# Fitting a nanobody to a helical site on a response regulator

A helix with charged and nonpolar side chains close together poses an awkward chemical problem: a binder must cover the greasy patches without stranding the charges away from water or a partner. The site here was such a surface, with adjoining loops, on a Halobacteria response regulator containing CheY-like receiver, AAA-type ATPase and DNA-binding domains. The sequence used may represent just one domain.

Target: MATSSIDEPRVLIVDDEEPIADLYQHHLSDSYDVRKGYGGEEALEKVDETVDVVLLDRRMPDLSGDEVLTRIRAKDFDCRVVMVTAVNPEADIVEMPFDDYLNKPVEKDTLLDAVAHQLTVRSTARRFRN

Starting nanobody: EVQLVESGGGLVQPGGSLRLSCAASGFTISDYIMAWFRQAPGKEREGVSGIIVSDGNTYYADSVKGRFTISSDNAKNTVYLQMNSLRPEDTAVYYCARFDKDDYRNPDDDDYGYWGKGTLVTVSS

In silico complex, binder last:
Amino acid sequence: MATSSIDEPRVLIVDDEEPIADLYQHHLSDSYDVRKGYGGEEALEKVDETVDVVLLDRRMPDLSGDEVLTRIRAKDFDCRVVMVTAVNPEADIVEMPFDDYLNKPVEKDTLLDAVAHQLTVRSTARRFRN
Amino acid sequence: EVQLVESGGGLVQPGGSLRLSCAASGFTISDYIMAWFRQAPGKEREGVSGIIVSDGNTYYADSVKGRFTISSDNAKNTVYLQMNSLRPEDTAVYYCARFDKDDYRNPDDDDYGYWGKGTLVTVSS
């Protein structure tokens, strides 16, 4: 649906494998305002206060997803970050300040459910701040 | 028809406990966000506690953390608020509310929720 919905949530997809980023965009575009970054540096250019969820590939050649996550968290953004990885999480990933992770390959329904869940968690938490 | 019926309010001394119940009908609580709000005389309504029933994630206002516990019983289609170590400032009408999970698309406060009629809690010596 080509919509001008005022409150459509914005999702930034970050993956240096362009066909994967394009597939995720295709899966999400009916429900969300989707942006893509094909690497870590591009992710940092495109993340801002308007991005609600970041889907972040961990292994990228220019700037790793771990480093991108660190830089996102150093800024005062209220976005949710879901790490997307091809391998089982190592113990050190448990210490990283991401909100969730997904194992590649990620099916359409899994991707949609993960994004919706993160948005629900964030909106619910906001109702009880203060 | 959606209905939320609160019960369990009453008069209690400071330091006491009460358990509020919210019996839901017309929908299945496991599909929704269920919440407790309260309104003291002359004050705006404020969020107390919430639960995303399907996954069990719970949320609390800072003023009640450690003292209040939200829970659900899906078989009875009922949400509870266990209130311990009650203080005079907890005196309020307590409301049960239901919110849709996709309300994040319209992030207004409580305008789009369904609300019960409330149950009065008075904490006084």

All structures and binding effects here were computed, and none was measured. Numbering runs sequentially along each chain and follows no antibody scheme.

In the starting model, the binder's CDR1 residues I33 and A35 rested on target T120 and F128, respectively. CDR2 lay along the helix from target H117 to F128, while CDR3 reached target P9, L119, T120 and R127. Each trial applied one or more swaps to the best design so far, the current lead.

## Trial 1: I33F and I52K

Evaluating I33F with I52K suggested far poorer binding. Binder I33 in CDR1 had touched target T120, and I52 in CDR2 had covered target T120, V121 and T124. The variant could not be placed reliably. A bulky ring or a partly buried charge could each have disturbed this patch.

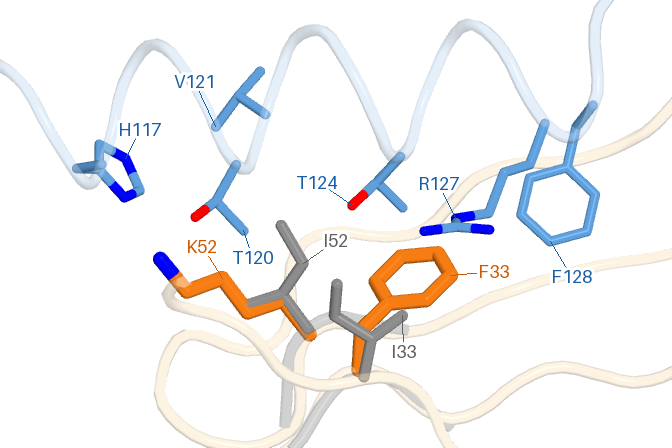
I33F and I52K are overlaid on the earlier pose near target T120, V121 and T124, with old side chains gray, new ones orange and target residues blue. Each close-up shows one of several predicted models, with close polar atoms joined by dashes; some don't hold up in repeat predictions, and the text doesn't count them.

## Trial 2: G50I, I52Y and R105V

With G50I, I52Y and R105V, the result was a far looser predicted binder than the current lead. In CDR2, G50 had grazed target F128 and I52 had sat against the helix, while R105 in CDR3 had met target P9. No dependable pose emerged. Enlarging two CDR2 residues may have crowded the helix, though the CDR3 swap could also have contributed.

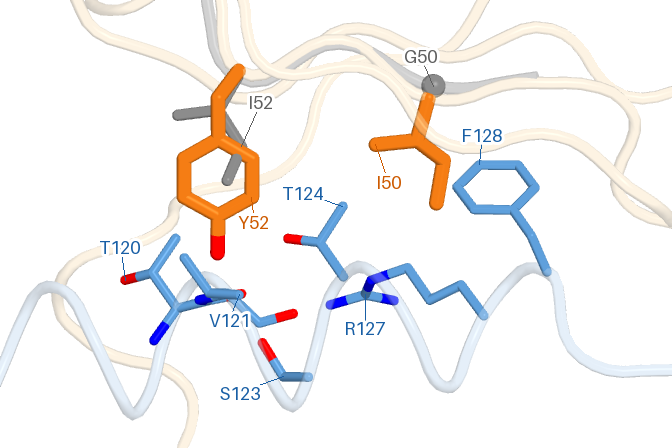
G50I and I52Y are overlaid on the earlier pose beside target V121, T124 and F128.

## Trial 3: I52L and Y104S

For predicted binding, I52L with Y104S was highly detrimental, and the binder's placement became uncertain. Leucine kept binder position 52 nonpolar but changed its branching. Serine removed the CDR3 ring that had lain against target P9 and L119. Either altered shape or lost surface could explain the result.

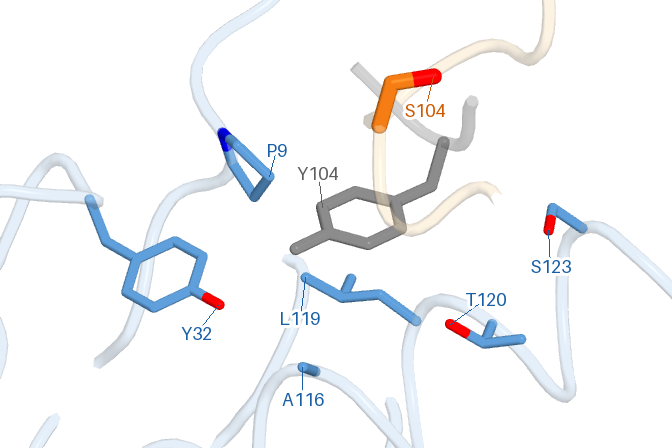
Y104S is shown with target P9, L119 and S123.

## Trial 4: R105Y

R105Y made predicted binding stronger, and this variant became the current lead. The CDR3 arginine had leaned on target P9, yet the tyrosine formed no lasting contact with the target. The contacts therefore did not explain the gain.

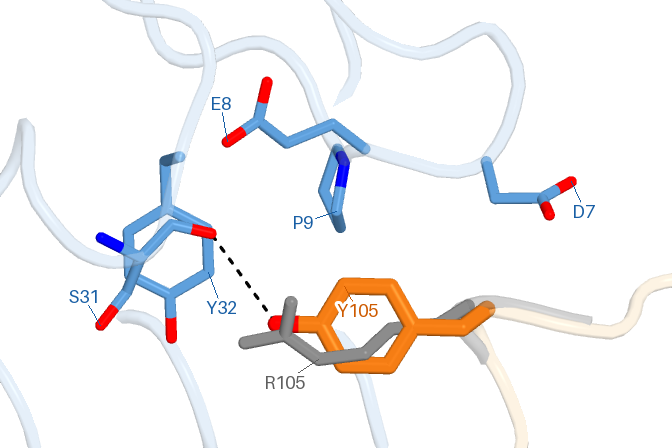
R105Y is shown near target D7, E8 and P9.

## Trial 5: K101S

Put simply, K101S made the binder stick far less tightly in the model. K101 in CDR3 had both pressed against target T120 and made a backbone hydrogen bond to it, whereas the variant had no trustworthy pose. Serine retains the backbone groups, so the long lysine side chain probably mattered for packing or loop shape.

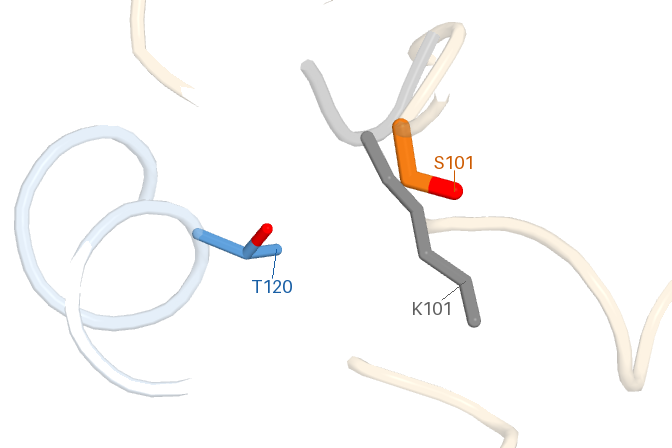
K101S is shown beside target T120.

## Trial 6: G50L

Modelling G50L suggested far poorer binding, with no clear bound arrangement. The CDR2 glycine had only brushed target F128. Its value may have been the room it left for that ring, an inference consistent with trial 2, which also put a large side chain here.

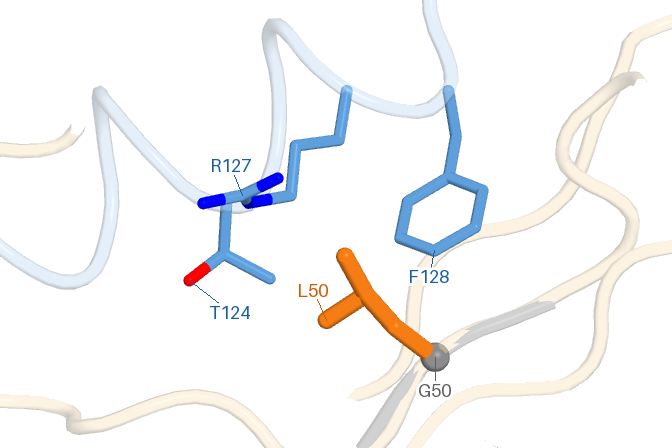
G50L is overlaid on the earlier pose with target T124, R127 and F128.

## Trial 7: D55Y and P107S

D55Y and P107S gave a binder predicted to be about as tight as the current lead, so neither was kept. In CDR2, Y55 stacked against target H117, replacing the aspartate's hydrogen bond. In CDR3, where P107 had lacked a stable partner, S107 touched target R127 and formed a backbone hydrogen bond with it. Binder Y105 also gained a hydrogen bond to target D52. Added contacts did not guarantee an improvement.

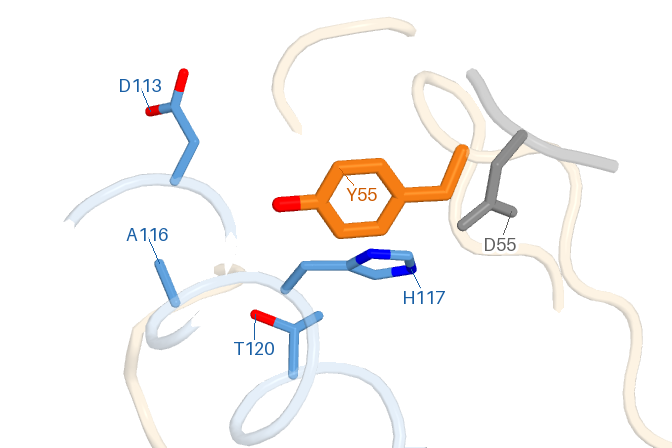
D55Y is shown with target D113, A116 and H117.

## Trial 8: D103E and Y104F

For modelled binding, D103E with Y104F was very harmful. Binder D103 had skimmed target S123 and R127, and the longer glutamate only skimmed R127. Binder F104 settled on target S123, giving up the tyrosine's contacts with P9 and L119. Losing that packing was a plausible cause, although the two conservative CDR3 swaps were not tested separately.

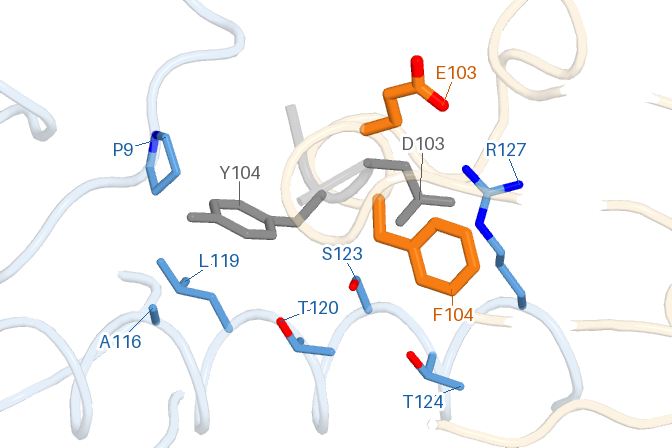
D103E and Y104F are shown with target P9, L119, S123 and R127.

## Trial 9: D103S and Y105G

D103S and Y105G made computed binding much weaker. Binder S103 turned a glancing contact with target R127 into a hydrogen bond, and position 105 had no steady partner before or after, so the contacts did not account for the loss. Removing a negative charge near arginine, or loosening CDR3 with glycine, might have been responsible.

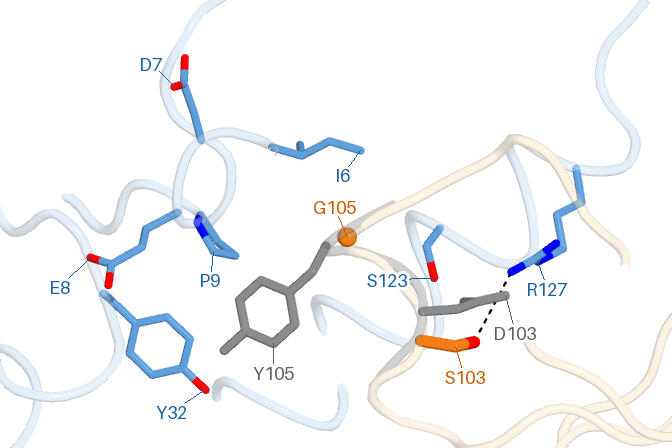
D103S and Y105G are shown with target D7, P9, S123 and R127.

## Trial 10: S54L, K101P and D103S

In short, S54L, K101P and D103S were predicted to make the binder hold far less tightly. S54 in CDR2 had made no persistent contact, D103 had made only light ones, and K101 had engaged target T120. The variant's pose was unresolved. Proline restricts the backbone and lacks an amide hydrogen, making K101P a reasonable suspect at a position already sensitive in trial 5.

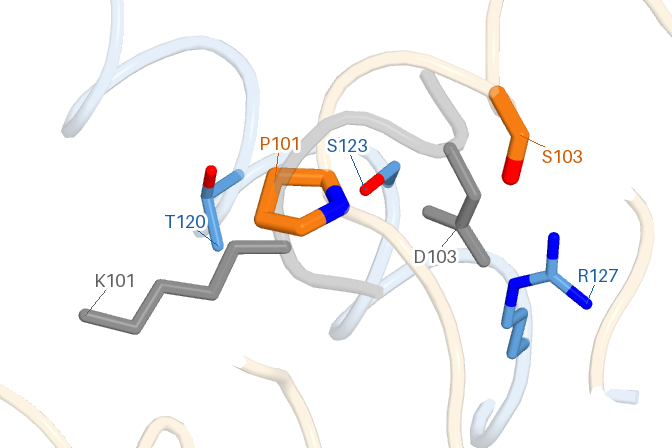
K101P and D103S are shown with target T120, S123 and R127.

## Trial 11: F99P and D111P

Assessing F99P with D111P suggested much poorer binding and yielded no reliable complex. In the current lead, both CDR3 residues met target R127, F99 through packing and D111 through a salt bridge. The prolines removed the ring and the charge that suited this arginine, and may also have distorted the loop.

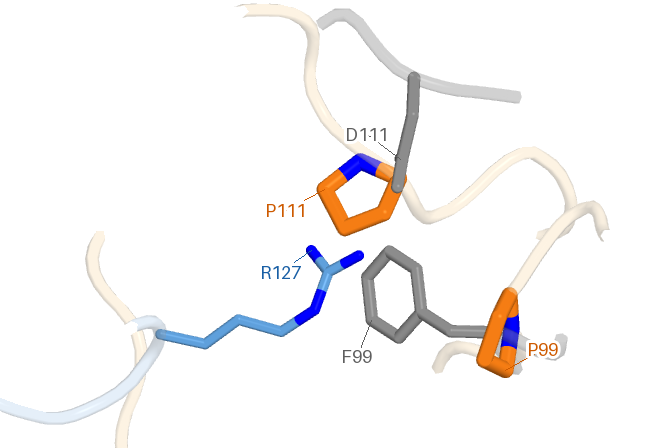
F99P and D111P are overlaid on the earlier pose beside target R127.

## Trial 12: Y104L and Y105R

With Y104L and Y105R, the result was a looser predicted binder than the current lead. The pose shifted: binder position 104 left target P9 and L119 for R127, while the restored R105 grazed target P9, L119 and S123. Binder D110 gained a salt bridge to target R127, but binder F99 lost its contact there. Because Y105R undid an earlier gain, the leucine could not be blamed alone.

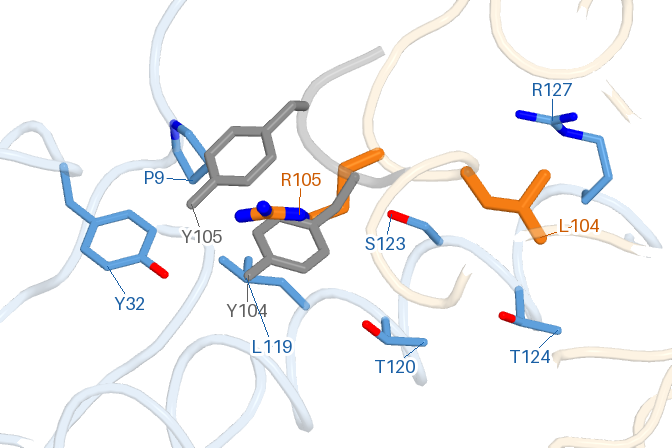
Y104L and Y105R are shown near target P9, L119 and R127, with the old binder overlaid on the new pose.

## Trial 13: D55Y and Y59F

For predicted binding, D55Y with Y59F was beneficial, and both CDR2 swaps entered the current lead. Y55 exchanged the aspartate's hydrogen bond to target H117 for one to target D113 and lay against both residues. F59 kept the contacts with target T124, A125 and F128 and added V121. Binder N57 also gained a hydrogen bond to target H117 and contact with V121.

Dropping the hydroxyl at position 59 plausibly suited this largely nonpolar patch. Still, D55Y had a different companion in trial 7, so neither swap's share was isolated.

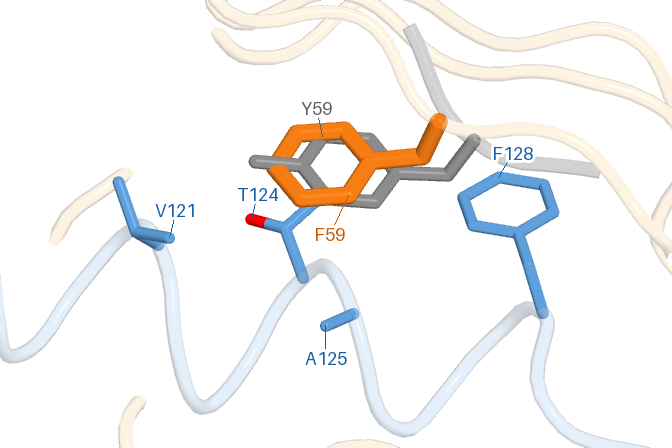
Y59F is shown with target V121, T124, A125 and F128.

## Trial 14: N106Q

N106Q made predicted binding essentially no different and was not carried forward. Neither amide held a consistent target contact from this CDR3 position, so the extra methylene presumably had little to act on.

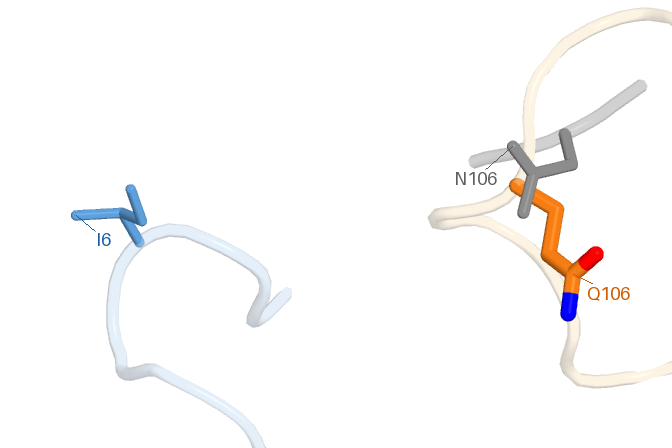
N106Q is shown with target I6.

## Trial 15: F59T and F99E

Put plainly, F59T and F99E made the modelled binder stick far less tightly, leaving its position in doubt. Binder F59 had covered target V121, T124, A125 and F128, a span that threonine would struggle to match. Glutamate could in principle pair with target R127, but it removed the binder's F99 ring from that arginine. Lost aromatic surface was a likely explanation.

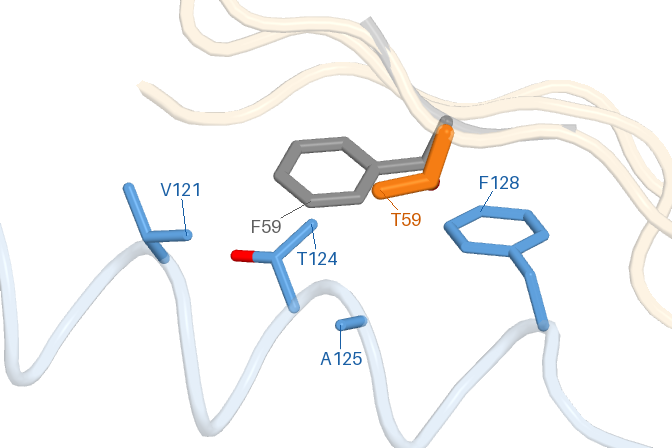
F59T is overlaid on the earlier pose with target V121, T124, A125 and F128.

## Trial 16: Y55N and F99H

Evaluating Y55N with F99H suggested far poorer binding, without a convincing pose. Asparagine lacked the reach and ring that binder Y55 had offered target D113 and H117. Histidine was smaller and more polar than the phenylalanine that had met target R127. Every replacement of binder F99 accompanied a large predicted loss, though always alongside another swap.

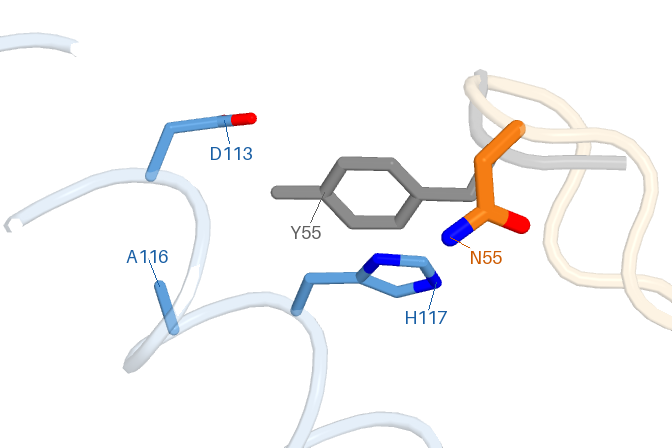
Y55N is overlaid on the earlier pose with target D113, A116 and H117.

## Trial 17: I33V, P107S and Y112S

I33V, P107S and Y112S gave a tighter predicted binder than the current lead, and all were kept. In CDR1, V33 only brushed target T120 and T124, where isoleucine had rested on T120. In CDR3, S107 retained the contact that proline by then made with target R126 and added a hydrogen bond to the backbone of target S123. S112 hydrogen-bonded to target R127, whereas Y112 had had no regular partner.

Binder D103 also gained a salt bridge to target R127, and binder Y105 a hydrogen bond to target D52. The serines may have let CDR3 settle more favorably, but the gain belonged to the three swaps together.

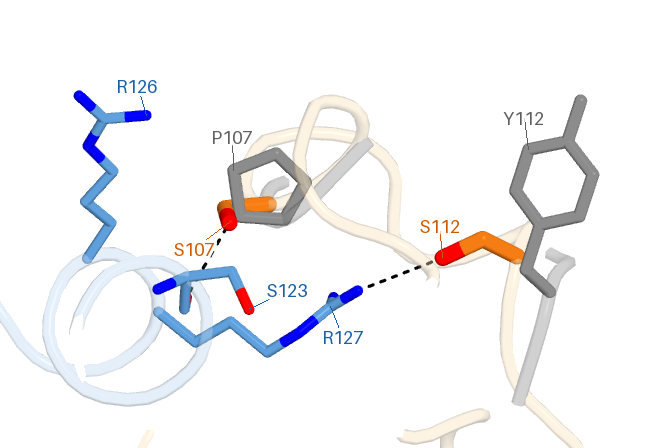
P107S and Y112S are shown with target S123, R126 and R127.

## The resulting design and what the target favored

The best design came from trial 17 and was predicted to bind far better than the start. It carried I33V, D55Y, Y59F, R105Y, P107S and Y112S.

Final nanobody: EVQLVESGGGLVQPGGSLRLSCAASGFTISDYVMAWFRQAPGKEREGVSGIIVSYGNTFYADSVKGRFTISSDNAKNTVYLQMNSLRPEDTAVYYCARFDKDDYYNSDDDDSGYWGKGTLVTVSS

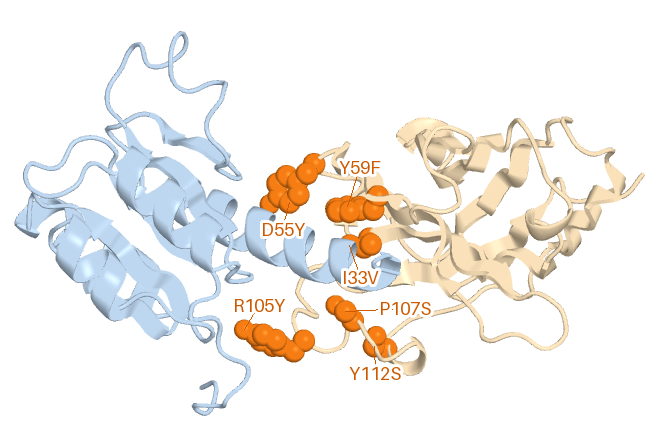
The final complex is shown with the target pale blue, the binder pale orange and side chains that differ from the start as orange spheres.

The predictions favored nonpolar cover for target T120, V121, T124, A125 and F128, supplied by binder I52 and F59, with A35 and framework F37 also meeting target F128. Toward target D113 and H117, they favored hydrogen-bonding side chains: a tyrosine at binder position 55, supported by N57.

In CDR3, the preferred design surrounded target R127 with an aromatic F99, an acidic D103 and a small polar S112. Binder K101 held target T120, Y104 covered target P9 and L119, Y105 reached target D7 and D52, and S107 met target S123 and R126.

The clearest changes to avoid, judging by single-swap predictions, were bulk at binder position 50 and shortening K101 to serine. Combined swaps argued less directly against replacing binder I52, F99 or Y104, removing the rings at 55, 59 or 105, and introducing prolines into CDR3.